# A nanobody against a helical site on an MmcQ/YjbR family protein

## The site and the starting interface

A surface that mixes hydrophobic and charged side chains poses a chemical problem: a binder must cover the nonpolar groups without paying too much to strip water from the charges. At this site on an MmcQ/YjbR family DNA-binding protein from a Chloroflexota bacterium, helices present alanine, leucine and isoleucine alongside aspartate, glutamate and arginine. No binding measurements enter this account; all structures and effects are predicted.

Target sequence: MTDRSNGHGPSDLAAAVELAVAGLDDVERREAESAVEFARAGRVFAVVEGQSASYRLTPAVARAALGTPDTTPSQRGSDWVTFRPLTLDRFALDRAIAWLESAWRKAAT

Starting nanobody (VHH, 115 residues): QVQLVESGGGLVQAGGSLRLSCAASGFTISGAGVAWYRQAPGKEREWVAAIDNKEKPEKYADSVKGRFTISRDNAKNTVYLQMNSLKPEDTAVYYCYVIRRRNYWGQGTQVTVSA

This is the structural model for those sequences.
């Protein structure tokens, strides 16, 4: 059965972010009570919690992200976007990974 | 069709070793990042290790660093998790996970470490 992937683990979004992080340099991973935080040089740039991921993005990228489905402003700050996809299809997955990489690049400075 | 099949689990005494396999079909594993997760009874599934398709070092959870090694064998289209110095707290169902256009989980293999 080829498409049974969603039944066996942490949220599929959380798992996708974790795997994508494995391909990024200099990431510190911290488990908190209900969330996993990812930081670069002490600057948290992404957080997975339950069925959502939050990203610290440049204003331009955040504005673009908020124009796409399943995104909301984050309580973490004005430069943060929360993504909570109803279905983790190929397009949602591409967005989640692209925002992760963008946040990681922003965290370099 | 993409499928992942875990194998190599079993019962082992503390201090022992096991090697888990994640065999892929329907895609070439060498072109993908792969992660191992585990789920102990009554606990949330947790990340264990990951190997990507780049030059970057493999990544490990702190609880397994120095004891577990993830590797790939492109000729067999398989990723391995070598587990050494096993402890009872390593007892769990172990799953492999991959992303190729969508996410995929294997069905899991049980590892039981007795005191």
């Amino acid at each position: 059965m080829t498409d049974r992937s969603n039944g066996h683990g942490p949220s599929d979004l959380a798992a996708a972010v974790e795997l994508a992080v494995a391909g990024l340099d200099d990431v510190e991973r911290r488990e908190a009570e209900s969330a996993v935080e990812f930081a670069r040089a002490g600057r948290v740039f992404a957080v997975v919690e339950g069925q959502s991921a939050s990203y610290r993005l440049t204003p331009a990228v955040a504005r673009a992200a908020l124009g796409t489905p399943d995104t909301t402003p984050s309580q973490r700050g004005s430069d943060w976007v929360t993504f909570r996809p109803l279905t983790l299809d190929r397009f949602a997955l591409d967005r989640a990974i692209a925002w992760l990489e963008s946040a990681w690049r922003k965290a370099a400075t | 069709q993409v499928q992942l099949v875990e194998s190599g689990g079993g019962l082992v005494q503390a201090g022992g070793s096991l090697r888990l396999s994640c065999a892929a079909s329907g895609f070439t594993i060498s072109g993908a990042g792969v992660a191992w997760y585990r789920q102990a009874p009554g606990k949330e599934r947790e990340w264990v290790a990951a190997i990507d398709n780049k030059e970057k070092p493999e990544k490990y959870a702190d609880s397994v660093k120095g004891r577990f090694t993830i590797s790939r064998d492109n000729a067999k289209n398989t990723v391995y998790l070598q587990m050494n110095s096993l402890k009872p707290e390593d007892t769990a169902v172990y799953y492999c996970y991959v992303i190729r256009r969508r996410n995929y989980w294997g069905q899991g293999t049980q590892v039981t470490v007795s005191a």

Numbering is sequential along each chain and follows no antibody scheme. In the starting model, CDR3 residues Y97 and I99 together cover target A15, A16, L19 and L93, while binder N103 lies against target D12. CDR2 meets target A22, G23 and D25, and the framework adds contacts through Y37, R45, W47 and W105. Each variant is made from, and compared with, the best design so far, called the incumbent.

## CDR2 and the CDR3 loop

D52G with R101G is a predicted gain for binding. Binder D52 rests against target G23, and binder R101 against the like-charged target R90. The glycines only graze the target, at A22 and at R90 and L93 respectively. Relief of charge repulsion is a plausible cause, although neither mutation is tested alone. Both are carried forward.

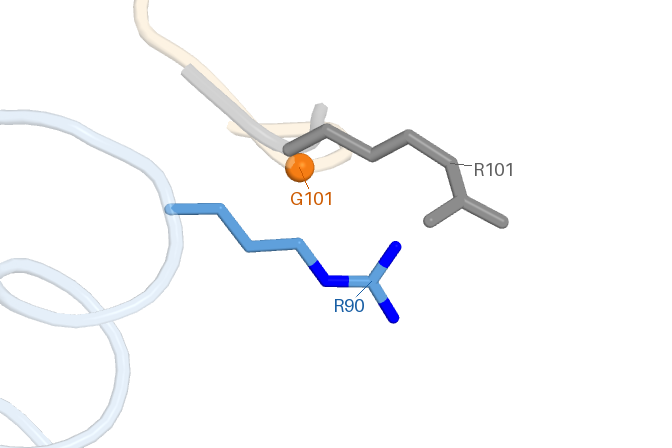
Binder R101G beside target R90, with the old side chain gray, the new residue orange and the target blue. Dashes in these pictures mark polar contacts in a single prediction; the description keeps to bonds found in a majority of the models.

When R102L is introduced, the modelled complex is much weaker. Binder R102 makes only marginal contact with target L93, yet the leucine variant cannot be placed reliably on the target. That contact does not explain so large a loss, and R102 stays.

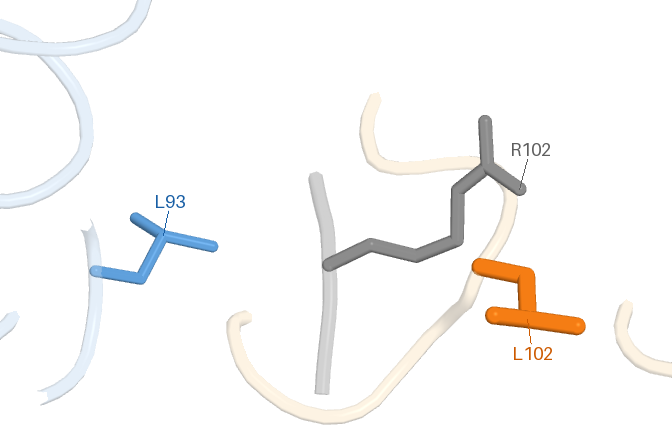
Binder R102L near target L93, laid onto the earlier design's pose.

## The helical face around target L19

The Y97F variant is predicted to bind about as strongly as the incumbent. Phenylalanine keeps the ring contacts with target A15, A16 and L19 but loses the hydrogen bond to the A16 backbone, which suggests that the hydroxyl adds little. With no gain, tyrosine is retained.

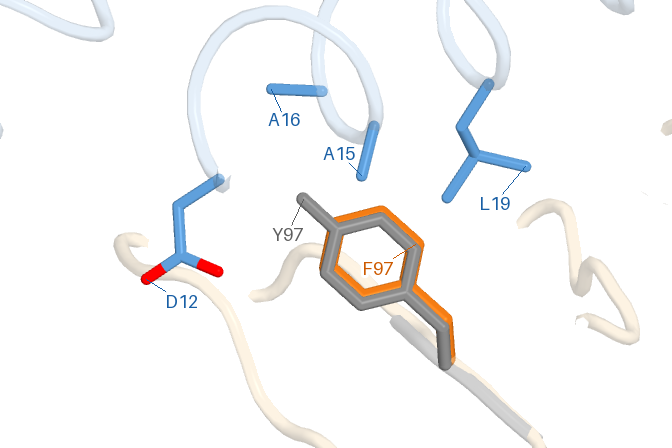
Binder Y97F with target D12, A15, A16 and L19.

I99F is a large predicted loss for binding. Binder I99 sits against target A16 and L19, whereas the variant has no dependable binding geometry. Both side chains are hydrophobic, so the bulk or flat shape of the ring may be the obstacle.

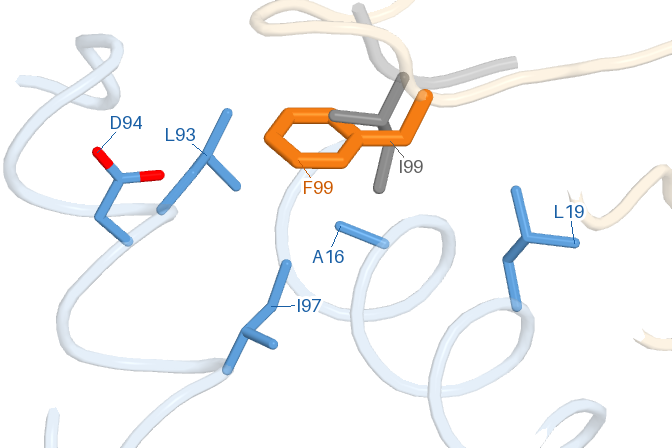
Binder I99F with target A16, L19, L93, D94 and I97.

With Y97A, the computed complex is far weaker. The ring that covers target A15, A16 and L19 is gone, and no clear docking remains. Set beside the tolerated phenylalanine, this points to the ring as the useful part of the tyrosine.

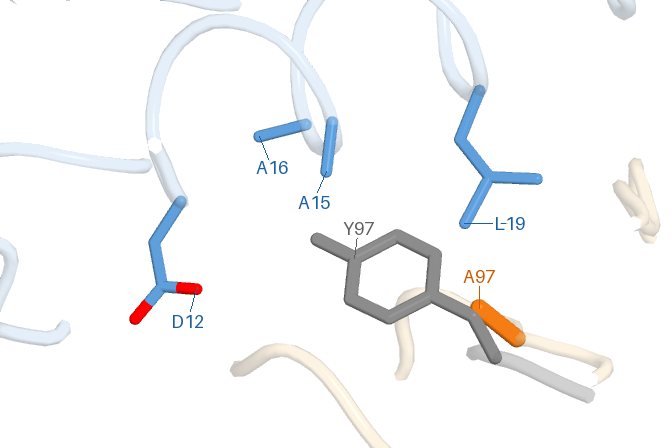
Binder Y97A with target D12, A15, A16 and L19.

## The margins of the helical face

The K59Y variant is expected to bind less strongly than the incumbent. Binder K59 only brushes target V21, A22 and V27, and with tyrosine the nanobody's placement becomes uncertain. A flexible side chain may suit this edge better than a rigid ring.

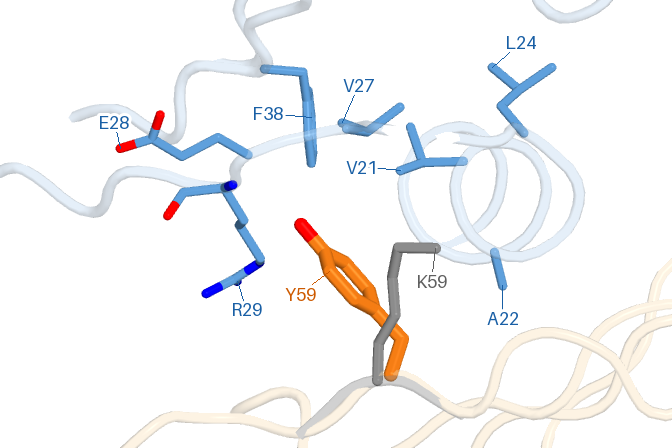
Binder K59Y with nearby target residues including V21, A22 and V27.

G101K is a loss for predicted binding. Binder G101 lies at the limit of contact with target R90 and L93, and the lysine variant yields no trustworthy complex. Lysine restores a positive charge where the starting design has arginine, so the result is consistent with repulsion from target R90.

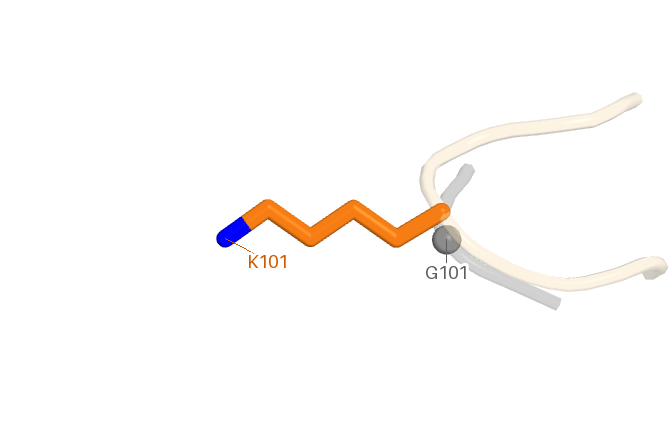
Binder G101K, with no target residue close enough to be drawn.

When G33Y and N103T are introduced together, the predicted complex is much weaker. In the incumbent, G33 of CDR1 skims target L19, and binder N103 contacts and hydrogen-bonds to target D12. The variant has no well-defined placement. Crowding by tyrosine or a poorer contact from threonine could be responsible, and the two cannot be separated.

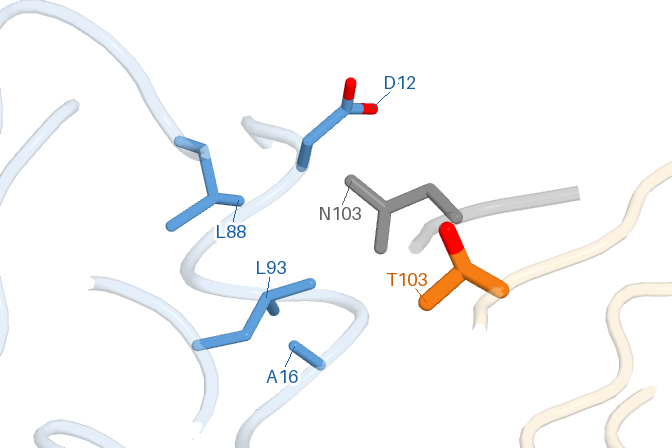
Binder N103T, laid onto the earlier design's pose, with target D12, A16, L88 and L93.

The variant combining I99L and R102F binds less strongly than the incumbent in the model. It alters the binder's contact with target A16 and L19 and its slight approach to target L93, and no reliable arrangement replaces them. The loss cannot be assigned to either mutation.

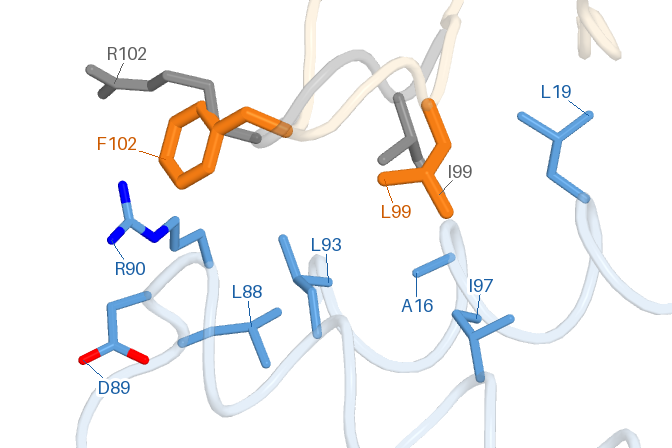
Binder I99L and R102F with target residues including A16, L19, R90 and L93.

G33A is a computed gain for binding. Where glycine hardly reaches target L19, the alanine methyl group rests against it, and binder K59 gains a hydrogen bond to the backbone of target V21. The methyl probably fills a small hydrophobic gap that may be too tight for tyrosine. G33A joins D52G and R101G in the incumbent.

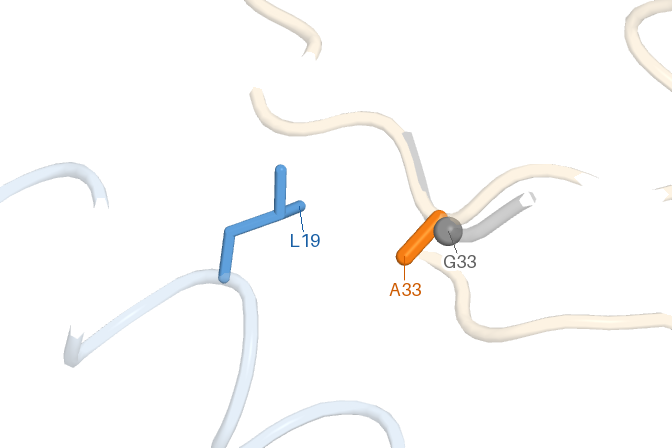
Binder G33A with target L19.

## CDR3 along the helix

When P57Y and I99V are introduced, the modelled complex is far weaker. Binder P57 has a glancing contact with target A22, and binder I99 lies on target A16 and L19; the variant cannot be docked with confidence. Valine may leave nonpolar surface uncovered, or losing proline may reshape CDR2, but neither effect is isolated.

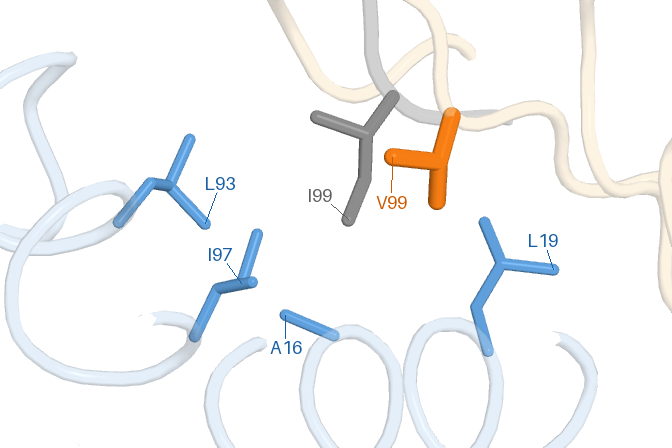
Binder I99V, laid onto the earlier design's pose, with target A16, L19, L93 and I97.

The Y97D variant is predicted to bind much less strongly than the incumbent. The ring over target A15, A16 and L19 gives way to a short carboxylate, and no settled complex emerges. The cost of burying a charge probably compounds the lost packing.

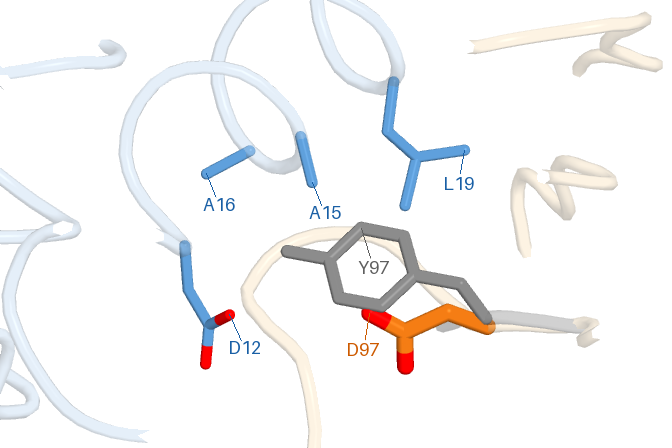
Binder Y97D, laid onto the earlier design's pose, with target D12, A15, A16 and L19.

V98A is a large predicted loss for binding. Binder V98 scarcely meets target L19, yet alanine leaves the binding geometry unresolved. Direct contacts do not account for this; valine may instead support the conformation of CDR3.

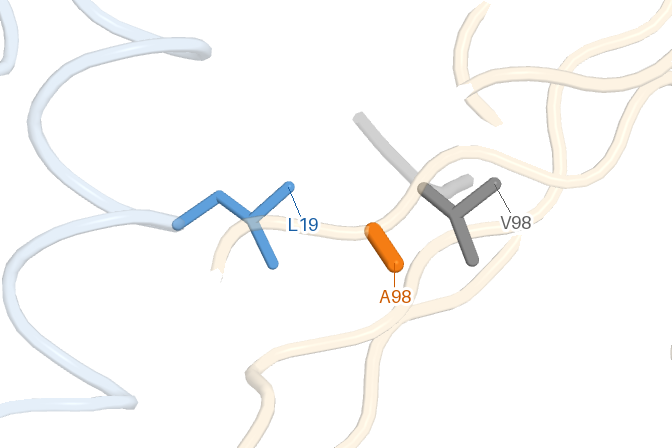
Binder V98A with target L19.

With I99L and G101M together, the complex is expected to be much weaker. The isoleucine on target A16 and L19 changes its branching, a long side chain replaces the glycine near target R90 and L93, and the resulting placement is unreliable. Both variants containing I99L fare poorly, but each carries a second mutation, so the case against leucine is only suggestive.

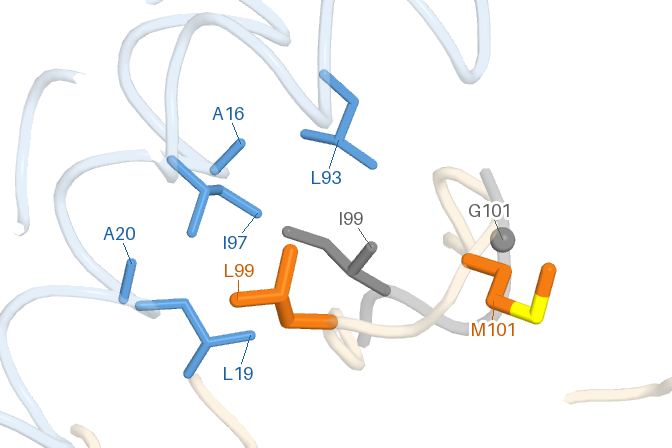
Binder I99L and G101M with target A16, L19, A20, L93 and I97.

The Y97A variant, now made with binder A33 present, again binds far less strongly than the incumbent in the model. Without the ring on target A15, A16 and L19, no convincing complex forms. The added methyl at binder position 33 apparently cannot substitute for it.

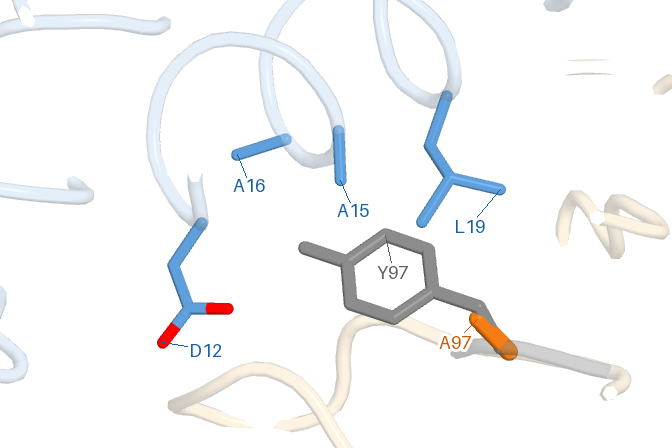
Binder Y97A with target D12, A15, A16 and L19.

V98F is a predicted loss for binding. Like valine, phenylalanine only grazes target L19, and binder R45 even gains a hydrogen bond to the backbone of target H8. These contacts leave the loss unexplained, although poorer results with both smaller and larger residues fit a structural role for valine.

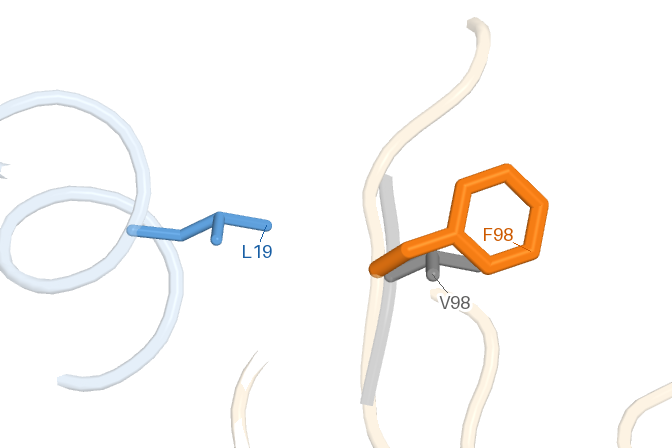
Binder V98F with target L19.

## The flank near target D12 and R90

When N103I is introduced, the predicted complex is much tighter. Isoleucine gives up the asparagine's hydrogen bond to target D12 but stays against that residue. A larger nonpolar side chain may suit a spot that has target A16, L88 and L93 nearby.

The wider interface also shifts, so the gain need not be purely local. Binder K59 moves its hydrogen bond from the backbone of target V21 to that of V27 and loses contact with target A22. Binder D62 gains contact and a backbone hydrogen bond with target E31, while binder Y97 loses its bond to the backbone of target A16. N103I is carried forward.

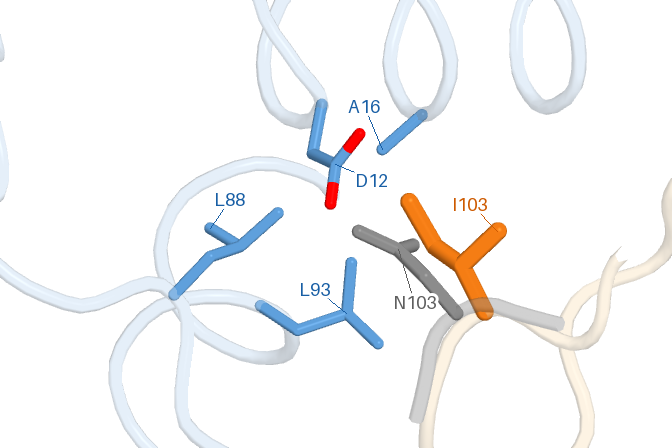
Binder N103I with target D12, A16, L88 and L93.

The R102L variant, made in this background, is predicted to bind about as strongly as the incumbent. Arginine's faint contact with target L93 gives way to leucine resting on target R90. The same mutation is strongly unfavorable in the earlier background, so its effect appears to depend on the rest of the binder. It is not retained.

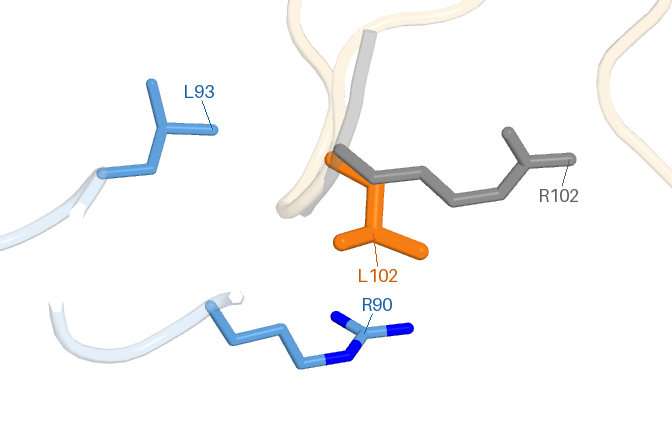
Binder R102L with target R90 and L93.

## The whole interface

The best design carries G33A, D52G, R101G and N103I. It is predicted to bind far more strongly than the starting nanobody, and its interface is modelled with confidence.

Final sequence: QVQLVESGGGLVQAGGSLRLSCAASGFTISGAAVAWYRQAPGKEREWVAAIGNKEKPEKYADSVKGRFTISRDNAKNTVYLQMNSLKPEDTAVYYCYVIRGRIYWGQGTQVTVSA

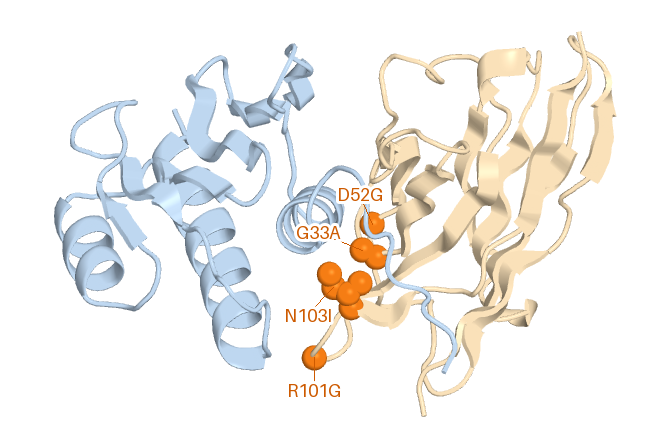
The final complex, with the target pale blue, the binder pale orange and the side chains that differ from the start as orange spheres.

The predictions favor a closely fitted hydrophobic surface over target A15, A16, L19, L93 and I97. On the binder, this means an aromatic ring at 97, with or without a hydroxyl, isoleucine at 99 and a small alanine at 33. Isoleucine at binder position 103 is preferred to a hydrogen-bonding asparagine, even beside target D12. Around this center, binder K59 bonds to the target backbone, and framework R45 forms a salt bridge with target D12, although the framework contacts are untested by mutation.

The predictions also favor keeping valine at binder position 98 and glycine at 101, while glycine at 52 is supported only as part of a pair. They argue against a positive charge at 101 near target R90, loss of the ring at 97, and aromatic replacements at 59, 98 or 99.